The target is a GIY-YIG domain-containing protein from the Terrabacteria group. The site lies near the end of its sequence, on a helix and the adjoining loops, where acidic side chains surround a small hydrophobic patch. The binder is an antibody Fv, numbered sequentially along each chain. All structures and effects described here are computed predictions and may not reflect real binding.

Target sequence: MNDQVRRKELRAQYKQTHPEAGVYRIINHENSKVLLSSSPNLASVRNRLAFAKSTNSPGALDQRLRDDIRRFGIDAFSLEILEVLETKPEMTPAEIRDDLAVLEELWRERQDPLLLY

Starting design: VH: DVQLQESGPSLVKPSQTLSLTCSVTGDSITSGLWSWIRKFPGNRLEYMGYVYHRGIKYYNPSLKSRISITRDTSKNQYYLDLNSVTTEDTATYYCANLNKGYWGQGTLVTVSA VL: DIVLTQSPATLSVTPGNSVSLSCRASQSVGRILHWYQQKSHESPRLLIKYASTLESGIPSRFSGSGSGTDFTLSINSVETEDFGMYFCQQAFSLLRTFGGGTKLEIK

Predicted starting complex, target first:
Amino acid sequence: MNDQVRRKELRAQYKQTHPEAGVYRIINHENSKVLLSSSPNLASVRNRLAFAKSTNSPGALDQRLRDDIRRFGIDAFSLEILEVLETKPEMTPAEIRDDLAVLEELWRERQDPLLLY
Amino acid sequence: DVQLQESGPSLVKPSQTLSLTCSVTGDSITSGLWSWIRKFPGNRLEYMGYVYHRGIKYYNPSLKSRISITRDTSKNQYYLDLNSVTTEDTATYYCANLNKGYWGQGTLVTVSA
Amino acid sequence: DIVLTQSPATLSVTPGNSVSLSCRASQSVGRILHWYQQKSHESPRLLIKYASTLESGIPSRFSGSGSGTDFTLSINSVETEDFGMYFCQQAFSLLRTFGGGTKLEIK
């Protein structure tokens, strides 16, 4: 009972301090190409794209997108979260990275390879 | 030669839990996504979810509160548990690996009082 | 959810003639659209993946086309073994969805 309450409190604290991890793609709607990637911090990815759009600049976005951002404009691009990785407080950063890499590989098999950046 | 075979009860009463087993031979369930899919009367297919590496899993949001998909790698099996069934859960249940094109033969589960 | 609408619901054809089956998505799925065949009392069989890539062992009379929201499965010179149900399925989103199916039957 006390251990169960303590574990619940630790999980809640962990979620407050650790953003969601997952697999995402950034879609260029002008040519249907996608950048497939993963991040231990999906909120950071959202913030980088929002910042790039507000400044009309590639900013800290992946270098593979740079030429097409110049060609088609940043407004042609959108972010899609594909899958959130469930993490637990006992997982190490290395385990999270490894699981993200596996999920990203599985999502790569679900993409048209001719349309990947 | 890869084979997937569903097993479990063919008749389940409303409010009970439907429990199925998928036995896989010829490939390891530690490799790839292992799914459950059901076909309702009238041929409508519904993707239910998967289990994957280190027990990573995904569930169809329409079933999220009722569904559990688990695995036992030592037996090379994975499982479906669907809680609180109603007659609307009557369907043919398939285990599958869609990426590799593997499907079991399907098992009809009828939910009836 | 991405809804896939297949038409027609039933297609009657004399063997030897050609047919086309339609699948329309409620939003773009790029080319991440697959076609399955299911005959009575059998498991689904993958025919085409990525809109147009024919699976190994599938006869060349089957072909697929389309991208975005509109997709077509074509069968050139239908054979008696081709009768059954045909489903499209998208894997563009996390939740895979299937179309309602087209029944191909002898005329």

At the start, heavy-chain Y52 covers the target's hydrophobic V102, L103 and L106. On either side, heavy-chain R54 pairs with target D99 and light-chain R31 with target D112. Each mutant is made from the best design so far, called the template, and compared with it.

With light-chain R31H, the predicted affinity for the target falls. The arginine in CDR-L1 rests against target D112 in a salt bridge, while the histidine mutant cannot be placed reliably. A shorter, mostly neutral side chain is plausibly a poor partner for that aspartate, and the template keeps R31.

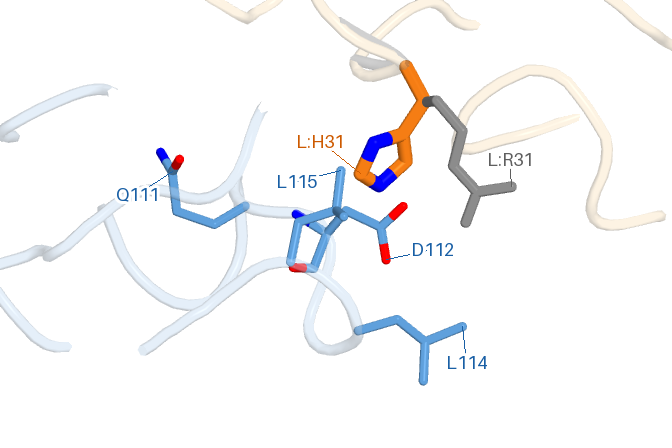
Light-chain R31H overlaid on the template's pose, with the old side chain gray, the new one orange, and target Q111, D112, L114 and L115 blue. In every panel, a dashed line is a polar contact in that particular model; only those that persist from model to model count as bonds in the text.

The heavy-chain N99S mutant shows enhanced binding in the model and becomes the template. Both residues hydrogen-bond from CDR-H3 to target E109, but serine also packs against it. The smaller residue may allow a closer fit, since light-chain R96 gains a salt bridge to E109 and heavy-chain R54 reaches target E95.

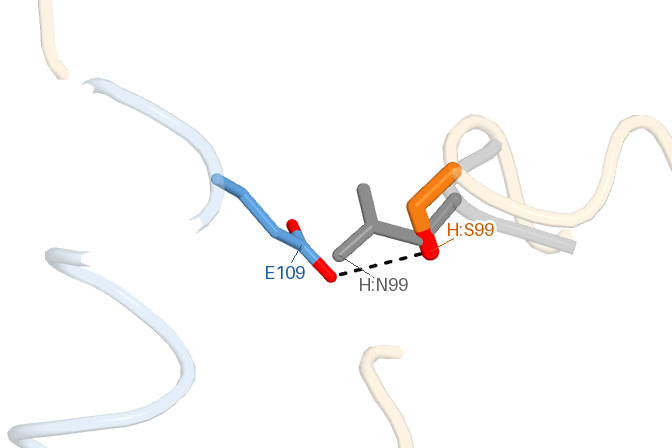
Heavy-chain N99S beside target E109, with the old binder overlaid on the new pose.

Light-chain F92L with L94S gives higher predicted affinity, and both edits are kept. Position 92 in CDR-L3 bonds to target R110 through its backbone with either side chain. At 94, leucine's packing against R110 gives way to a hydrogen bond from serine. A polar partner may suit the arginine better, though the edits' contributions cannot be separated.

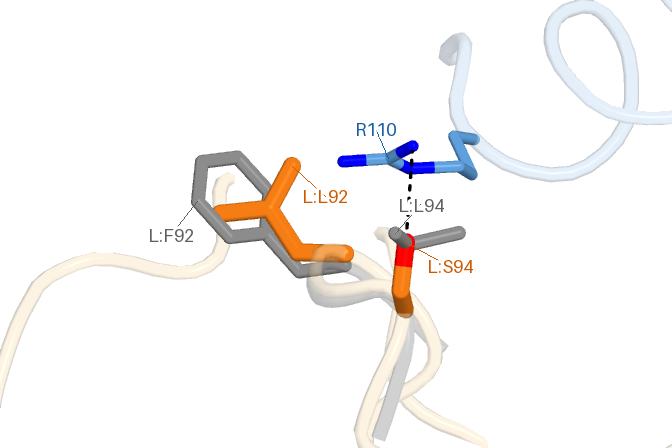
Light-chain F92L and L94S beside target R110.

The expected effect of light-chain R31S with S94D on binding is strongly negative. D94 forms a salt bridge with target R110, but S31 offers target D112 only a hydrogen bond, giving up arginine's salt bridge and its packing against D112 and L114. The pose also shifts. The new charge pair apparently cannot make up for these changes.

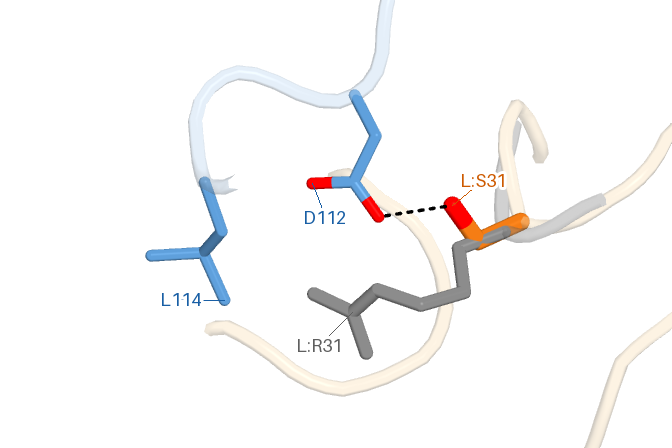
Light-chain R31S near target D112 and L114.

The complex bearing heavy-chain R54K and light-chain L92N is predicted to be much looser. Lysine keeps the salt bridge to target D99 and touches V102, but loses arginine's packing and hydrogen bond at target E95. N92 retains the backbone bond to target R110, while heavy-chain S99 lets go of target E109. Either edit could be responsible, and neither is kept.

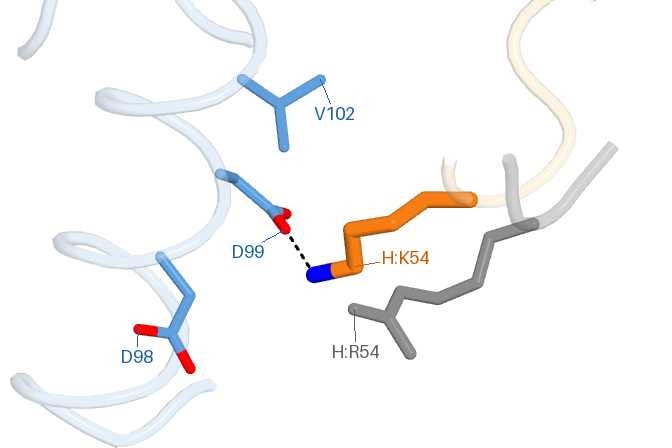
Heavy-chain R54K near target D98, D99 and V102, with the old binder overlaid on the new pose.

Heavy-chain R54H is computed to make a worse binder. Histidine lies against target E95 and D99, but the salt bridge to D99 becomes a hydrogen bond and the bond to E95's backbone disappears. Light-chain Y50 also loses its bond to the backbone of target E109. This acidic end of the helix seems to favor arginine's charge and reach.

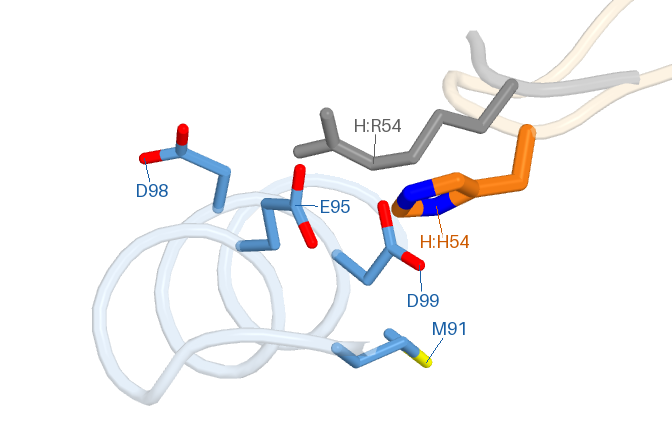
Heavy-chain R54H among target M91, E95, D98 and D99.

With heavy-chain S99T, modelled affinity stays about where it was. Threonine also carries a hydroxyl and reproduces serine's hydrogen bond and packing at target E109. Heavy-chain Y52 gains a bond to target E105 and heavy-chain I56 meets target V102, without evident benefit. Serine stays.

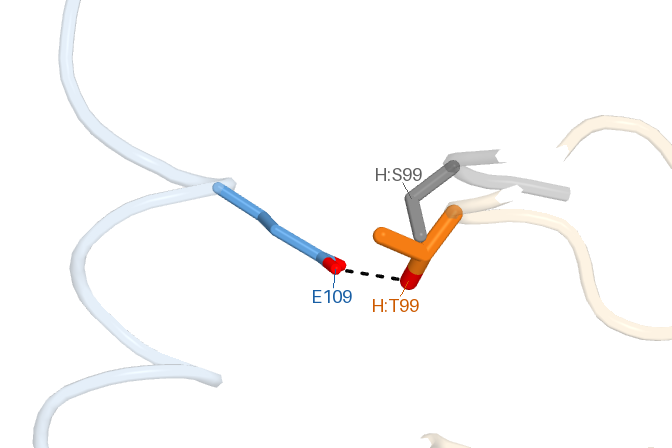
Heavy-chain S99T beside target E109.

The heavy-chain I56M mutant preserves predicted binding. Both hydrophobic side chains only graze target D99, so the swap probably matters little. Neighboring heavy-chain H53 picks up packing and a hydrogen bond at D99 to no clear advantage, and the template is unchanged.

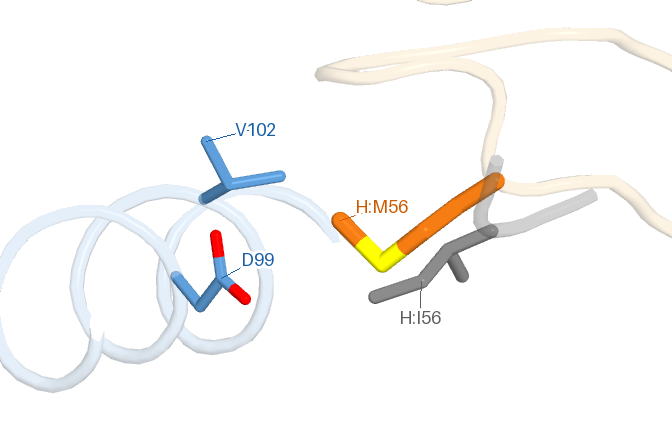
Heavy-chain I56M near target D99 and V102.

Heavy-chain Y52D has far lower predicted affinity than the template. The CDR-H2 tyrosine lies across target V102 and L106, whereas aspartate hardly reaches L106, and heavy-chain R54 stops packing against target E95. The edit likely costs twice, uncovering the hydrophobic patch and bringing a negative charge toward an acidic helix.

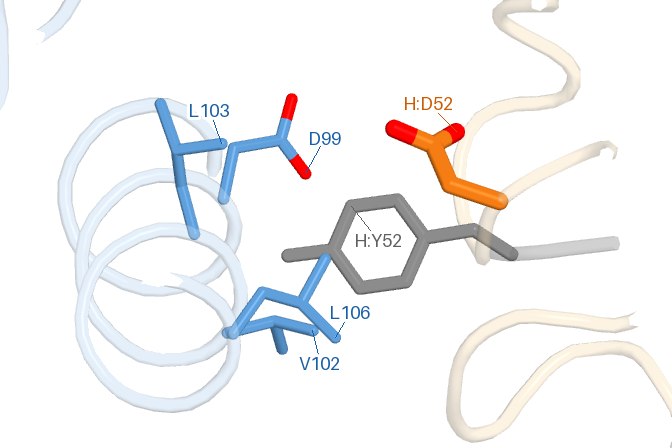
Heavy-chain Y52D facing target D99, V102, L103 and L106.

The computed effect of heavy-chain S99E with light-chain L92F is strongly negative. In the template, these positions hydrogen-bond to target E109 and R110 respectively, but the mutant has no trustworthy pose to inspect. Repulsion between the new glutamate and E109 is a reasonable guess, since earlier designs accommodate F92.

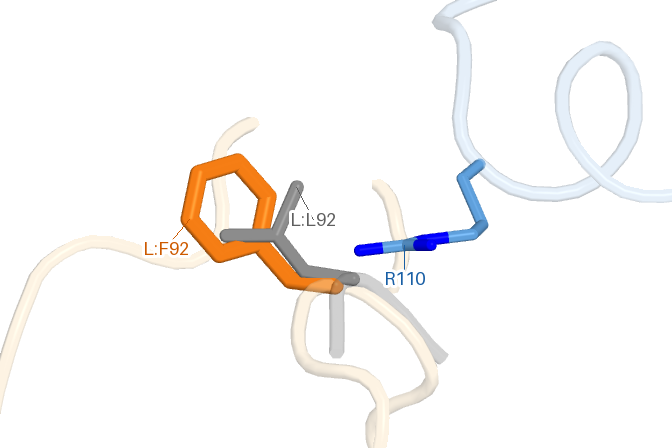
Light-chain L92F near target R110, overlaid on the template's pose.

The complex carrying heavy-chain Y52F and light-chain S93Q is expected to be looser. Phenylalanine still covers target V102 and L106 and adds E105, while Q93, like serine, only brushes target R110. The losses appear at target E109, which no longer packs with heavy-chain S99 or pairs with light-chain R96. This mutant alone cannot show which edit is responsible.

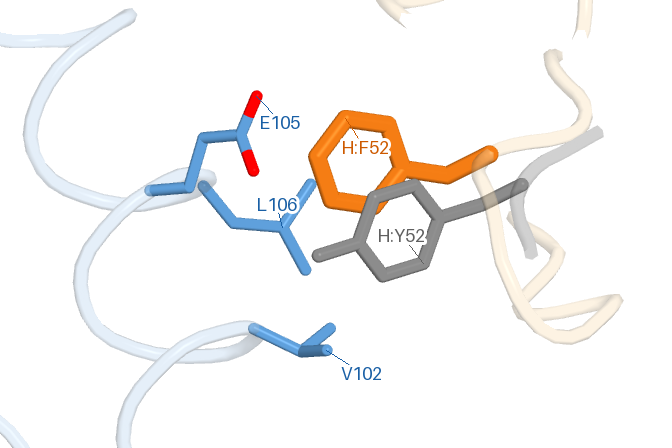
Heavy-chain Y52F near target V102, E105 and L106, with the old binder overlaid on the new pose.

Light-chain L92I with S93G is probably a neutral change in the model, and is not adopted. Position 92 keeps its backbone bond to target R110, and position 93 remains at the fringe of that residue. Light-chain S94 loses its hydrogen bond to R110, suggesting that this bond is dispensable here.

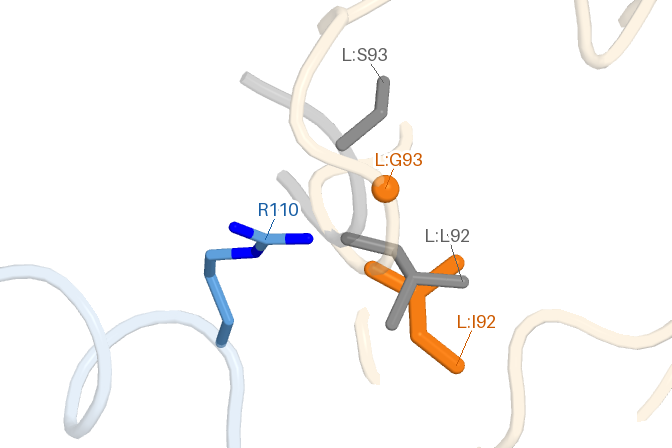
Light-chain L92I and S93G beside target R110.

With heavy-chain Y52F alone, predicted affinity falls. The ring still sits on target V102 and L106, yet the salt bridge from light-chain R96 to target E109 disappears again. Tyrosine's hydroxyl may help position the binder, though the local contacts do not explain how.

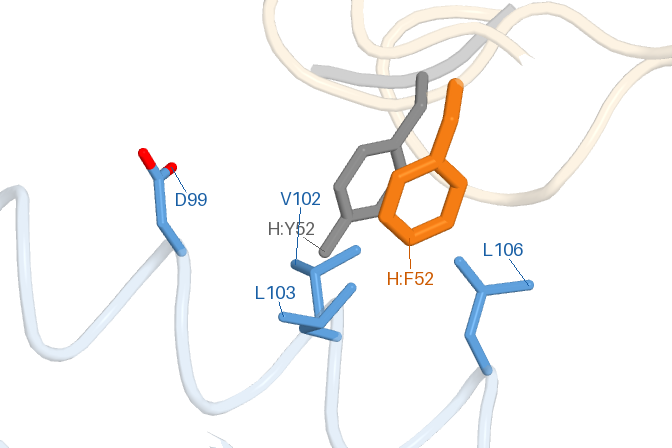
Heavy-chain Y52F facing target D99, V102, L103 and L106.

The mutant combining heavy-chain G55M and L98R shows enhanced predicted binding and becomes the template. Neither original residue holds a consistent contact with the target, nor does M55. R98, however, packs against target L106 and forms a salt bridge with E109, while heavy-chain S99 loses its hold on that glutamate. Heavy-chain R54 adds a salt bridge to target E95, and heavy-chain I56 meets target V102. Arginine's long stem and charged tip seem suited to this border between hydrophobic and acidic surface, although M55 may contribute indirectly.

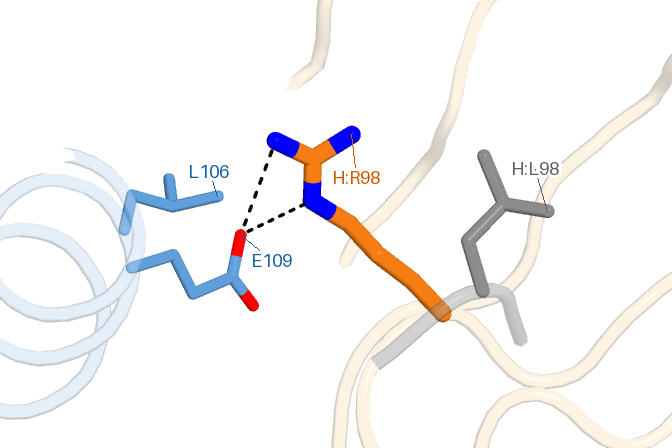
Heavy-chain L98R near target L106 and E109, with the old binder overlaid on the new pose.

Heavy-chain K100L with light-chain R31K gives lower computed affinity. Position 100 has no lasting target contact either way. K31 still touches target D112, but lacks arginine's salt bridge and its packing against L114. New contacts from heavy-chain M55 to target K88 and from I56 to target L85 do not compensate. Charge alone may be insufficient at 31, though removing K100's charge could also matter.

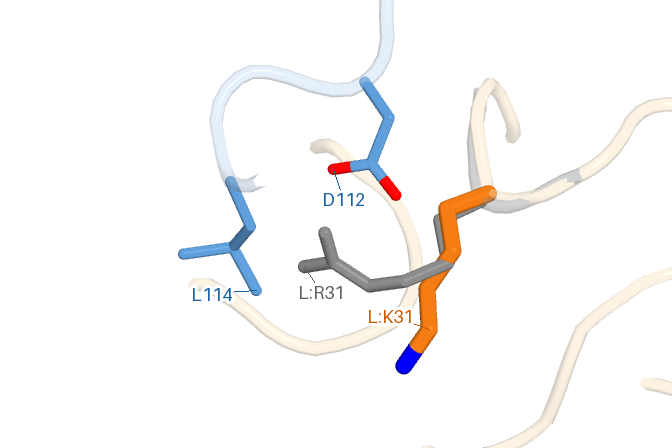
Light-chain R31K near target D112 and L114.

The predicted effect of heavy-chain H53S on binding is neutral. Histidine does not steadily engage the target, whereas serine hydrogen-bonds to target D99. Heavy-chain M55 gains packing against target E86 and K88, but heavy-chain R54 trades its packing and salt bridge at target E95, and its packing at D99, for a salt bridge to E90. The gains and losses appear to cancel, and H53 stays.

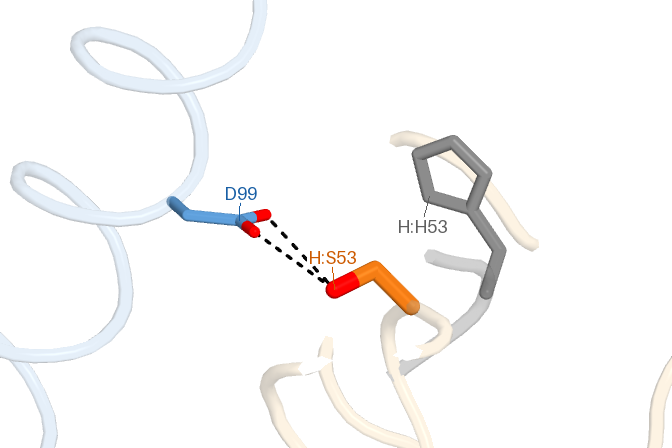
Heavy-chain H53S beside target D99.

The complex bearing light-chain I32Q and S93P is predicted to be far looser. I32 nestles against target R110, Q111 and D112, and S93 skims R110, but the mutant cannot be positioned with confidence. Glutamine may spoil that packing, or proline may distort the CDR-L3 backbone that bonds to R110. Neither edit is kept.

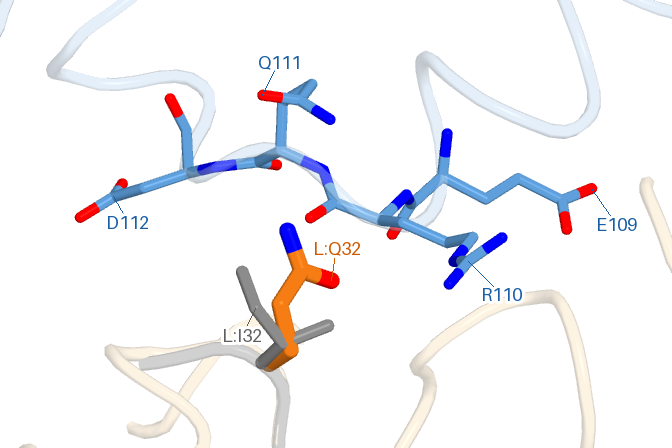
Light-chain I32Q near target E109, R110, Q111 and D112, overlaid on the template's pose.

The best design overall carries heavy-chain G55M, L98R and N99S with light-chain F92L and L94S. It is predicted to bind far better than the start, with a confidently modelled interface.

Final design: VH: DVQLQESGPSLVKPSQTLSLTCSVTGDSITSGLWSWIRKFPGNRLEYMGYVYHRMIKYYNPSLKSRISITRDTSKNQYYLDLNSVTTEDTATYYCANRSKGYWGQGTLVTVSA VL: DIVLTQSPATLSVTPGNSVSLSCRASQSVGRILHWYQQKSHESPRLLIKYASTLESGIPSRFSGSGSGTDFTLSINSVETEDFGMYFCQQALSSLRTFGGGTKLEIK

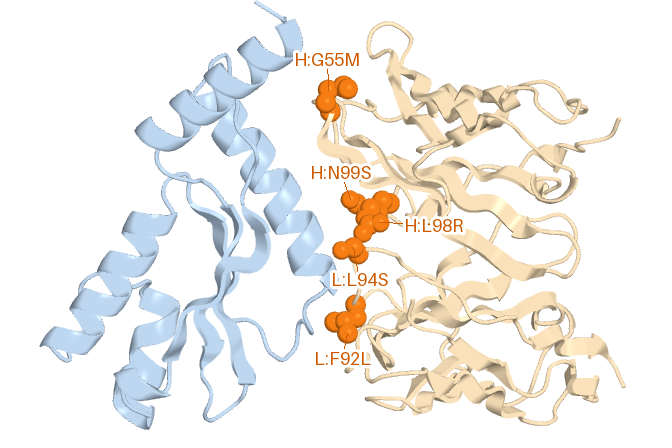
The final complex, with the target pale blue, the binder pale orange and the side chains that differ from the start as orange spheres.

For this target, the predictions favor a hydrophobic center flanked by arginines. Heavy-chain L33, Y50, Y52 and I56 cover target V102, L103 and L106, with tyrosine preferred even to phenylalanine at 52. Heavy-chain R54 pairs with target E95 and D99, heavy-chain R98 and light-chain R96 with target E109, and light-chain R31 with target D112. Around target R110, light-chain I32 supplies packing and the backbone at light-chain 92 a hydrogen bond. A small hydroxyl-bearing residue suits heavy-chain 99, at least before R98 arrives, while heavy-chain 53 and 56 tolerate the swaps tried.

The predictions argue against replacing light-chain R31 or heavy-chain R54, against bringing acidic side chains to the helix, and, less certainly, against glutamine at light-chain 32 or proline at light-chain 93.